# Antibody changes at an interface with KhpA

KhpA is an RNA-binding protein from the Terrabacteria group of bacteria. The site of interest spanned a helix, the adjoining loop and neighbouring strands, and the binder was an antibody Fv.

Target sequence: MEITEFATYLIQNIVKNPDLVRVRSFSGDEDATVLEILVSNDDMGAVIGKGGKNAKALRTIILAYAYVNQIKNVKINIDSF

Starting design: VH: EVKLLESGPGLVAPSESLSITCTISGFSLIFSSISWIRQPPGKGLEWLGVINPFGRTNFNSLFKSRLSITRDNSKSQVFLEMDSLQTDDTAMYYCAKRGDAVPFEYWGQGTSVTVSS VL: EIVMTQSPKFMSTSIGDRVNITCKATQNVSILLTWYQQKPGQSPQALIFLIKYRATGVPARFTGSGSGTDFTLTINNVKSEDLADYFCLQDLSRPKTFGSGTKLEIK

Folding the sequences together gives this model.
Amino acid sequence: MEITEFATYLIQNIVKNPDLVRVRSFSGDEDATVLEILVSNDDMGAVIGKGGKNAKALRTIILAYAYVNQIKNVKINIDSF
Amino acid sequence: EVKLLESGPGLVAPSESLSITCTISGFSLIFSSISWIRQPPGKGLEWLGVINPFGRTNFNSLFKSRLSITRDNSKSQVFLEMDSLQTDDTAMYYCAKRGDAVPFEYWGQGTSVTVSS
Amino acid sequence: EIVMTQSPKFMSTSIGDRVNITCKATQNVSILLTWYQQKPGQSPQALIFLIKYRATGVPARFTGSGSGTDFTLTINNVKSEDLADYFCLQDLSRPKTFGSGTKLEIK
Repeated sequence: MEITEFATYLIQNIVKNPDLVRVRSFSGDEDATVLEILVSNDDMGAVIGKGGKNAKALRTIILAYAYVNQIKNVKINIDSF
Repeated sequence: EVKLLESGPGLVAPSESLSITCTISGFSLIFSSISWIRQPPGKGLEWLGVINPFGRTNFNSLFKSRLSITRDNSKSQVFLEMDSLQTDDTAMYYCAKRGDAVPFEYWGQGTSVTVSS
Repeated sequence: EIVMTQSPKFMSTSIGDRVNITCKATQNVSILLTWYQQKPGQSPQALIFLIKYRATGVPARFTGSGSGTDFTLTINNVKSEDLADYFCLQDLSRPKTFGSGTKLEIK
């Protein structure tokens, strides 16, 4: 499972508008793999969570998946449109 | 390899019902939403509706009263039903699956439906 | 429903030309604008997503631009294989709506 597909599935299970989830990857500075995760503005509260707890958990899970799949230097951007 | 294949009746008489099957392979239907989209001859694309992984549907309001979308995960199939067909329902009918960033990334080849007496 | 108005409906062009196809939405669709190509006898294929990013395998001569309600697909250095219908799609609001299409012919 590609890291973008994994992230898409993970985010879709916690949002109200799963069909509006968009995930893509691209190369950033210093050989980084950048994951851009976009959600509906209505879903930012669910993705961030109280005190940022959900965002921290999501980053931890996605970075663990990257580690297991030997994807180095991953940066995760979560935003709305 | 992600594949979708539509199978339908070809010719339907006016006022009759349409039934089309989308058979999928190369991905797990259990985790997937499937949309139905049609294209009248020489015209643009019309989104008909979607069924999500849990069986919940959403339909284009222009067709809502006539449409049913169902799924059978064990057969890797999604079904479109449309009632009360008229000649302007003549079209190519597609099923489609989203990608991670593209809303309809994978399309079947389409099945042609002609409504004629 | 958000109506997507494309122009032109039909365009005849020569190999090597630059072509612009426009798509205008009746409401702001944010960045959720996708362009599709449909060659004769084939299913649609994604060209450009999120206004400006090329789908896998799409040549660099296809570019997308615009924002909010006004969007443009540009084909630079048109080739014979670009003979197709082109459609925009908004998928911010349900129903998801396609533009009426642009038929591109090559002289």

All structures and outcomes here were computed, and none was tested by experiment. H: and L: mark the binder's heavy and light chains, and residues without a prefix belong to the target. Numbering runs sequentially along each chain and follows no antibody scheme.

## 1. H:F31Y

H:Phe31, in CDR-H1, rested against the helix residue Tyr9. Making H:F31Y sent predicted binding sharply down, and the starting design was kept. No reliable pose emerged. Tyrosine adds only a hydroxyl, and the contacts did not explain so large a loss.

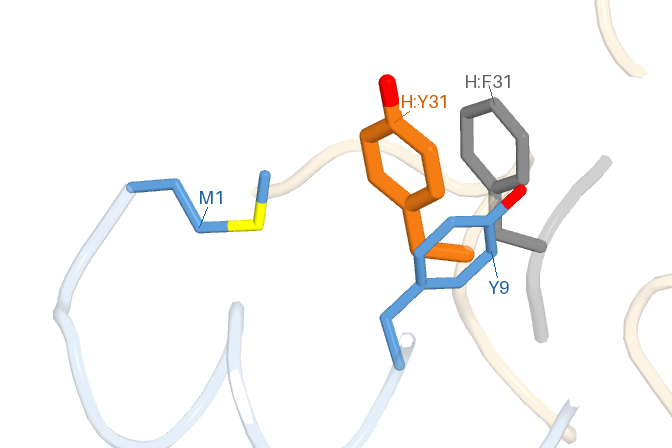
H:F31Y beside Met1 and Tyr9, with the old side chain gray, the new one orange and target residues blue. Dashes in these pictures mark polar contacts in a single prediction; only those that persist from model to model count as bonds in the text.

## 2. H:D100I + L:Y53K

H:Asp100, in CDR-H3, hydrogen-bonded to Thr4, Thr8 and the Glu5 backbone, packed on Thr4 and Val23, and paired its backbone with that of Val23. L:Tyr53, in CDR-L2, packed against and hydrogen-bonded to Arg24.

What this variant did to predicted binding was reduce it greatly, and it was dropped. Its placement was uncertain. Isoleucine cannot make aspartate's side-chain hydrogen bonds, and lysine may have repelled Arg24, but neither effect was isolated.

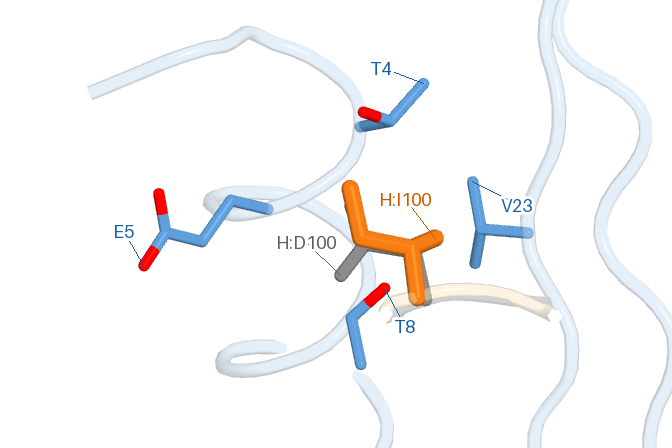
H:D100I overlaid on the earlier pose, with Thr4, Glu5, Thr8 and Val23.

## 3. H:I30T + H:E105K

Neither H:Ile30 in CDR-H1 nor H:Glu105 in CDR-H3 touched the target consistently. The variant was predicted to engage KhpA far less strongly than the starting design did, and was set aside. It had no dependable pose. Direct contacts offered no explanation, though loop shape or overall charge may have mattered.

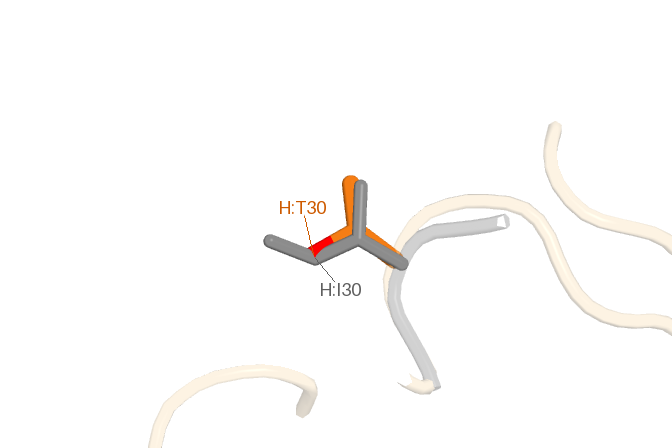
H:I30T overlaid on the earlier pose, with no target residue near enough to draw.

## 4. L:L50M

L:Leu50, in CDR-L2, only grazed Arg22 and Leu38. The modelled complex bearing L:L50M was likely much looser, so leucine stayed. The binder could not be placed with confidence. Such light contacts explained little, but branched leucine may have supported the loop better than flexible methionine.

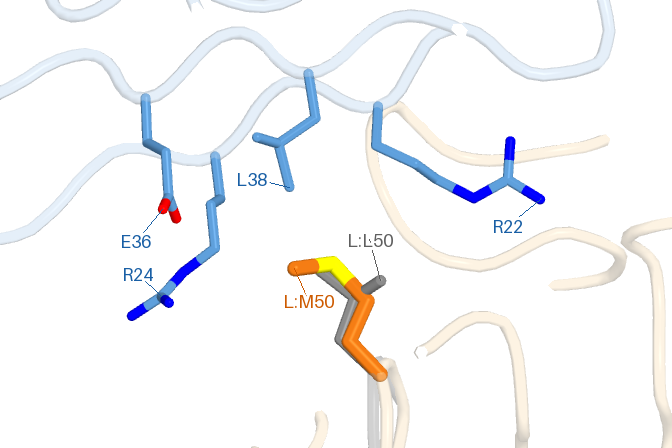
L:L50M with Arg22, Arg24, Glu36 and Leu38.

## 5. H:R98D + L:Y53R

H:Arg98, in CDR-H3, hydrogen-bonded to the backbone of Pro18, Asp19 and Val21, despite lying near the like-charged Arg22. L:Tyr53 lay against Arg24.

Predicted affinity showed a steep decline, and the pair was rejected. No trustworthy pose was found. Aspartate might have been unwelcome near backbone carbonyls and Asp19, or arginine might have repelled Arg24.

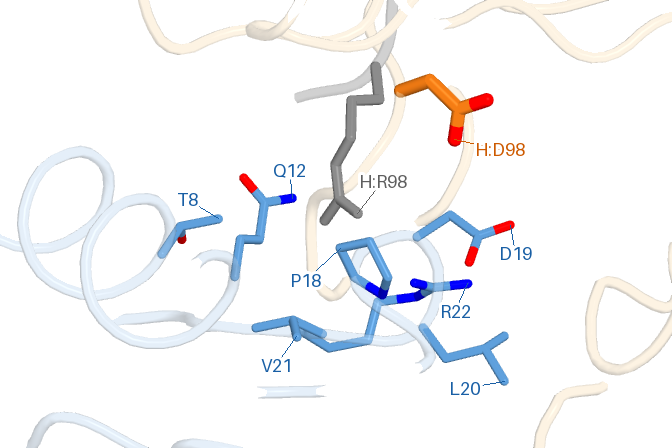
H:R98D with Pro18, Asp19, Val21 and Arg22.

## 6. H:F31Y + L:S30P

H:Phe31 packed on Tyr9, while L:Ser30, in CDR-L1, hydrogen-bonded to the backbone of the terminal Phe81. With both changes, predicted binding fell a long way, and the starting design remained. The pose was unresolved. H:F31Y had done as poorly alone, so this revealed little about the proline.

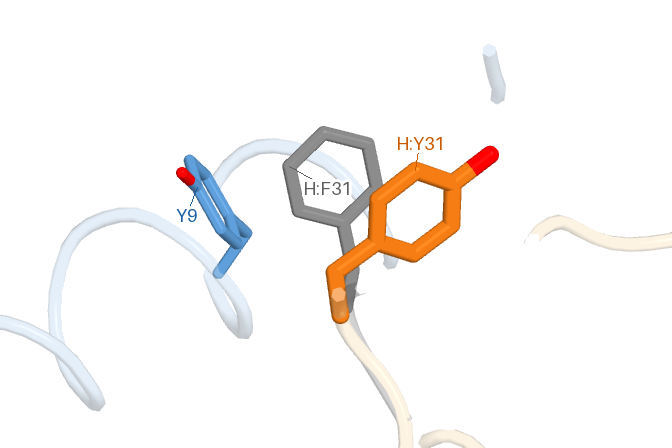
H:F31Y overlaid on the earlier pose, beside Tyr9.

## 7. H:P103G + L:S30M

H:Pro103, in CDR-H3, brushed Arg22, and L:Ser30 bonded to the Phe81 backbone. The effect on computed binding was a large reduction, and neither change was kept. No convincing pose formed. Glycine may have loosened CDR-H3, or methionine may have been too bulky beside Phe81.

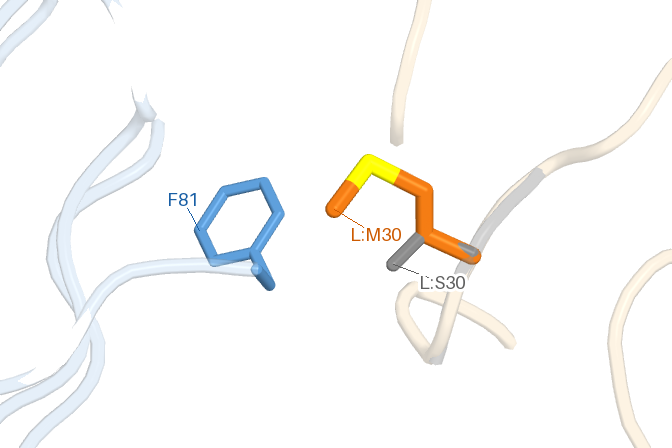
L:S30M overlaid on the earlier pose, beside Phe81.

## 8. L:S30A

This candidate removed only the hydroxyl of L:Ser30, the residue hydrogen-bonded to the Phe81 backbone. It was predicted to engage the target more strongly than the starting design did, and became the best design so far.

L:Ala30 made only glancing contact with Phe81. The hydrogen bond was apparently dispensable, perhaps because an exposed polar bond gains little over bonding to water, and a small nonpolar group suited the spot.

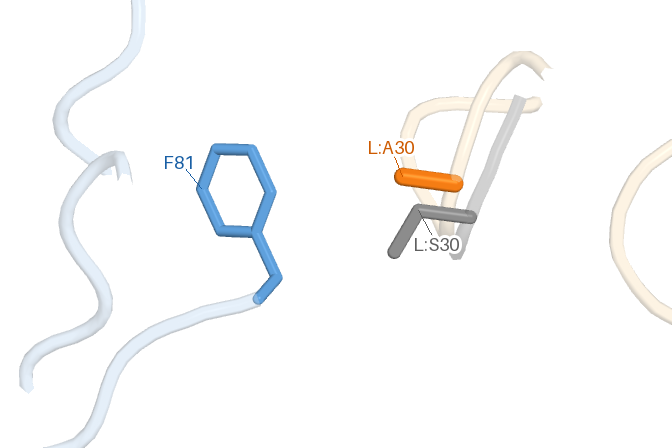
L:S30A beside Phe81.

## 9. H:F31Y + H:D100P

H:Phe31 lay on Tyr9. H:Asp100 hydrogen-bonded to Thr4, Thr8 and the Glu5 backbone, packed on Thr4, Glu5 and Val23, and paired with the Val23 backbone. The modelled complex was likely much tighter than with the best design so far, and both changes were carried forward.

H:Tyr31 packed on Met1 as well as Tyr9. H:Pro100 gave up the side-chain hydrogen bonds but kept the packing and backbone pairing. In CDR-H2, H:Pro53 gained contact with Tyr9, and H:Phe54 with Tyr9 and Gln12, while L:Lys96 lost its salt bridge to Asp19.

Proline may have stiffened CDR-H3 while removing a negative charge beside Glu5. Neither change could be credited alone, but the earlier losses with H:F31Y suggested that its effect depended on the surrounding sequence.

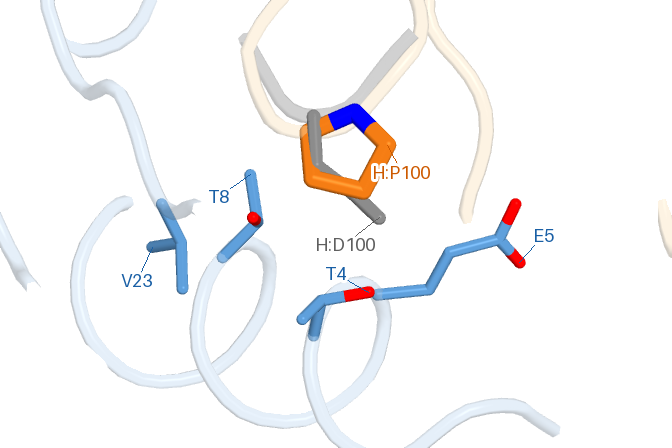
H:D100P with Thr4, Glu5, Thr8 and Val23.

## 10. H:A101D

H:Ala101, in CDR-H3, sat lightly against Arg22, Val23 and Arg24. Predicted affinity declined steeply from the best design so far, and alanine was retained. The model settled on no reliable pose. Although the arginines looked like partners for aspartate, a larger, charged group probably fitted poorly so near the strand.

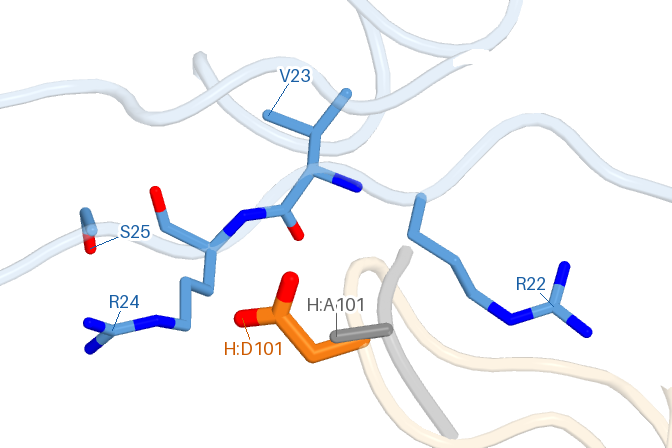
H:A101D overlaid on the earlier pose, with Arg22, Val23, Arg24 and Ser25.

## 11. L:I31L + L:Y53K

L:Ile31, in CDR-L1, packed on Phe81, and L:Tyr53 held Arg24. Making these changes drove predicted binding far down, and they were discarded. The binder's position was uncertain. Leucine's different branching could have disturbed the packing, and lysine again put positive charge beside Arg24.

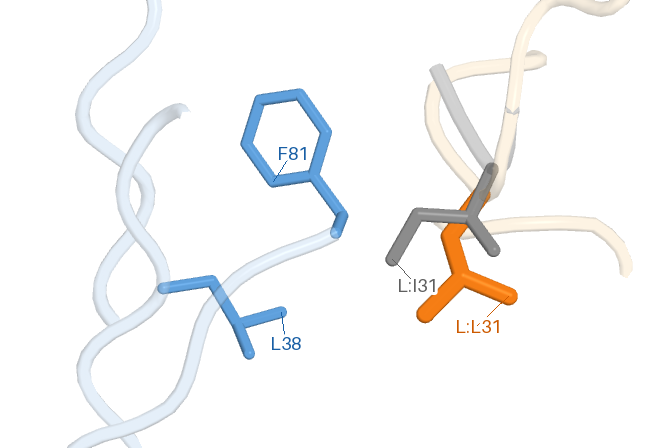
L:I31L overlaid on the earlier pose, with Leu38 and Phe81.

## 12. H:Y31N + L:Y53L

H:Tyr31 covered Met1 and Tyr9, while L:Tyr53 packed against and hydrogen-bonded to Arg24. This variant greatly reduced modelled binding, so both tyrosines stayed. It yielded no credible pose. Each change removed an aromatic face, and either loss could have been responsible.

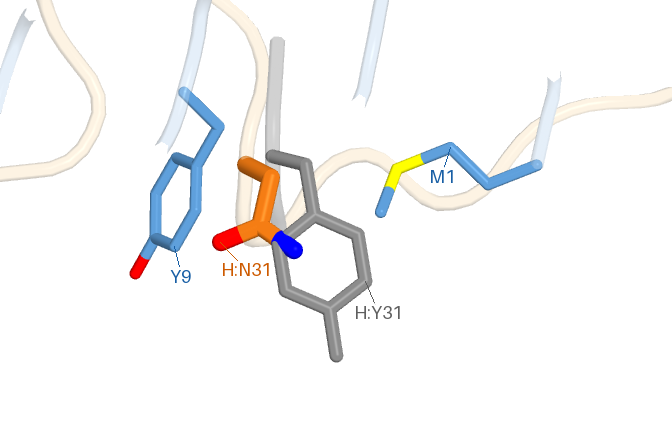
H:Y31N overlaid on the earlier pose, with Met1 and Tyr9.

## 13. H:N58G + H:P100L

H:Asn58, in CDR-H2, skimmed Asp19. H:Pro100 nestled against Thr4, Glu5 and Val23 and paired with the Val23 backbone. The variant was predicted to engage far less strongly than the best design so far, and was dropped.

It could not be placed reliably. As with isoleucine earlier, hydrophobic bulk may have suited H:100 poorly, though both substitutions came with a second change.

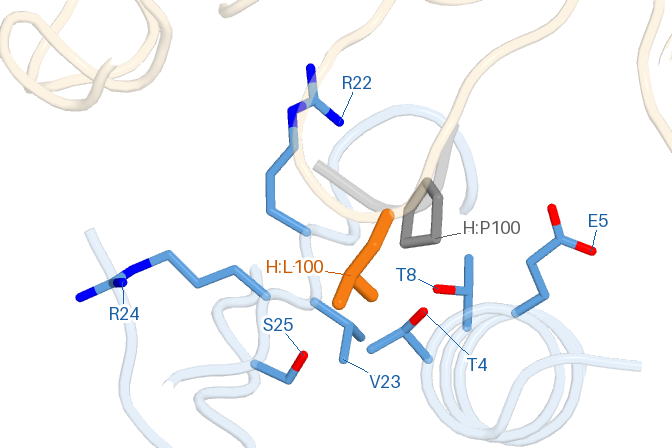
H:P100L overlaid on the earlier pose, with Thr4, Glu5, Thr8 and Val23.

## 14. H:P53L + L:R94T

H:Pro53 packed on Tyr9. L:Arg94, in CDR-L3, had originally formed a salt bridge with Asp19 but by now made no lasting contact. The computed complex was likely tighter, and this became the best design so far.

H:Leu53 reached both Tyr9 and Gln12, while L:Thr94 made no consistent contact. H:Phe54 traded Tyr9 for Pro18, and H:Lys97 lost a salt bridge to Glu5. Broader packing along the helix was a plausible cause, although the changes were not tested separately.

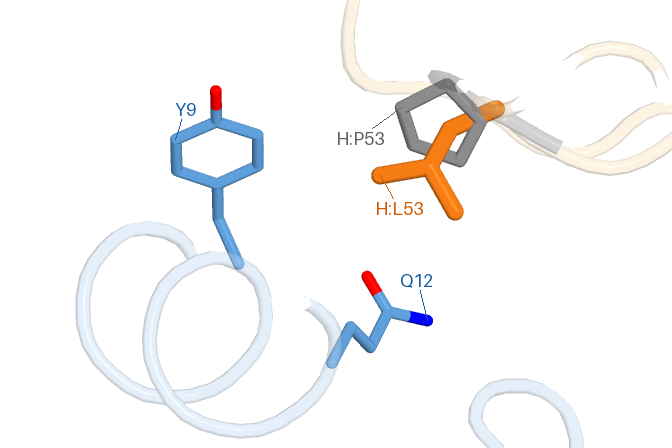
H:P53L with Tyr9 and Gln12.

## 15. L:D91H

L:Asp91, in CDR-L3, formed a salt bridge with Arg22. Predicted affinity dropped sharply with L:D91H, and aspartate was kept. No firm pose remained. Histidine is bulkier and lacks the negative charge, so it probably left Arg22 without a suitable partner.

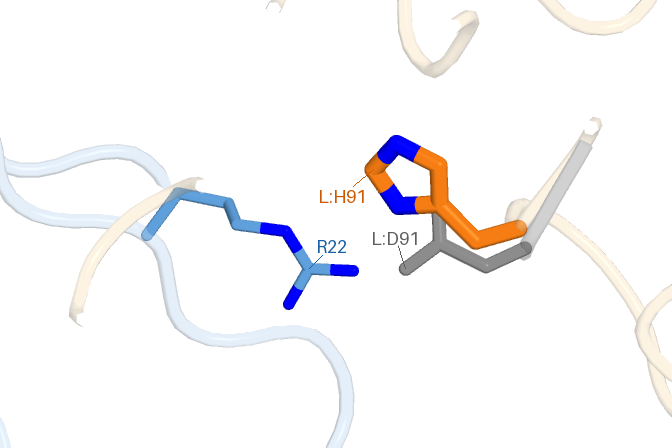
L:D91H overlaid on the earlier pose, beside Arg22.

## 16. L:Y53H

L:Tyr53 offered Arg24 both packing and a hydrogen bond. With L:Y53H, predicted binding stayed about the same, and the change was not adopted. Histidine preserved both interactions. A flat ring with a polar group seemed sufficient here, consistent with the poor showing of pairs containing lysine, arginine or leucine at this position.

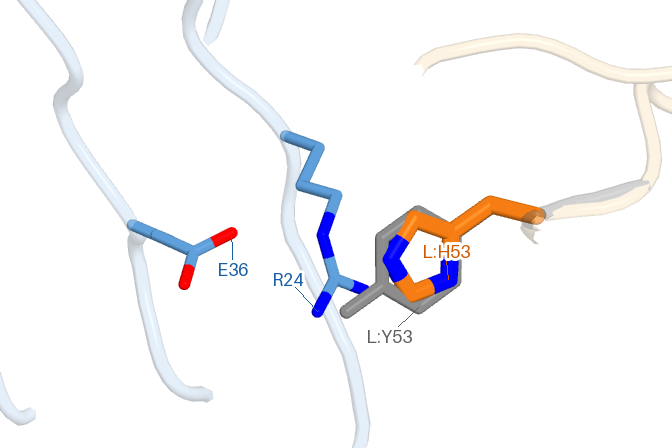
L:Y53H with Arg24 and Glu36.

## 17. L:K96W

L:Lys96, in CDR-L3, no longer touched the target steadily. What L:K96W did to predicted binding was essentially nothing, so lysine stayed. Tryptophan packed on Asp19 and L:Leu50 packed on Arg22, but H:Arg98 lost its hydrogen bond to the Asp19 backbone. These shifts may have cancelled out, or may each have mattered little.

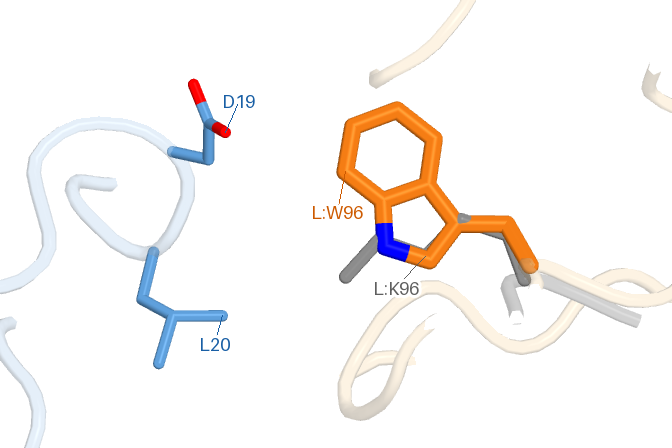
L:K96W with Asp19 and Leu20.

## 18. H:R98F

H:Arg98 hydrogen-bonded to the backbone of Asp19 and Val21, still close to Arg22. The variant was predicted to engage about as strongly as the best design so far, which was retained.

H:Phe98 made no persistent contact. Relief of repulsion from Arg22 may have offset the lost bonds. Arginine thus appeared dispensable in this background, so losing its bonds need not explain the result of candidate 5.

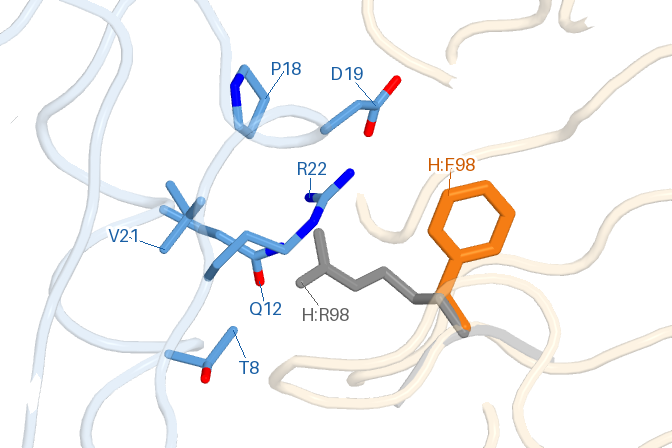
H:R98F with Pro18, Asp19, Val21 and Arg22.

## What the predictions favor against KhpA

The best design overall was candidate 14, carrying H:F31Y + H:P53L + H:D100P + L:S30A + L:R94T. It had a confidently modelled interface and was predicted to bind far better than the starting design.

Final design: VH: EVKLLESGPGLVAPSESLSITCTISGFSLIYSSISWIRQPPGKGLEWLGVINLFGRTNFNSLFKSRLSITRDNSKSQVFLEMDSLQTDDTAMYYCAKRGPAVPFEYWGQGTSVTVSS VL: EIVMTQSPKFMSTSIGDRVNITCKATQNVAILLTWYQQKPGQSPQALIFLIKYRATGVPARFTGSGSGTDFTLTINNVKSEDLADYFCLQDLSTPKTFGSGTKLEIK

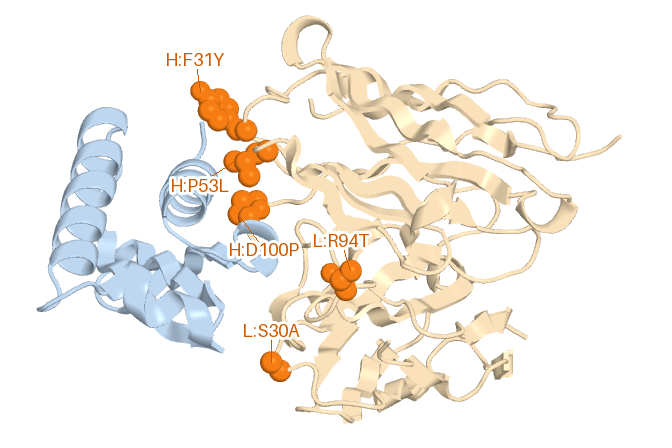
The final complex, with the target pale blue, the binder pale orange and side chains that differ from the start as orange spheres.

On the helix and adjoining loop, the predictions favored aromatic and nonpolar packing. H:Tyr31 covered Met1 and Tyr9, H:Leu53 met Tyr9 and Gln12, and H:Phe54 lay over Gln12, Asn13 and Pro18. Between helix and strand, they favored compact residues: proline at H:100, preserving the backbone pairing with Val23, and alanine at H:101.

On the strands, they favored an acidic partner for Arg22 at L:91 and a polar aromatic ring, tyrosine or histidine, against Arg24 at L:53, with L:Phe49 packing alongside. Phe81 was met by the hydrophobic L:Ile31, L:Leu32 and L:Leu92, with a small alanine preferred nearby at L:30. The salt bridges to Asp19 and the hydrogen bonds of H:Arg98 appeared optional.

The predictions argued against aspartate at H:101, histidine at L:91 and methionine at L:50. Less certainly, because they appeared only in pairs, they also disfavored bulky aliphatic residues at H:100 and positive charge at L:53.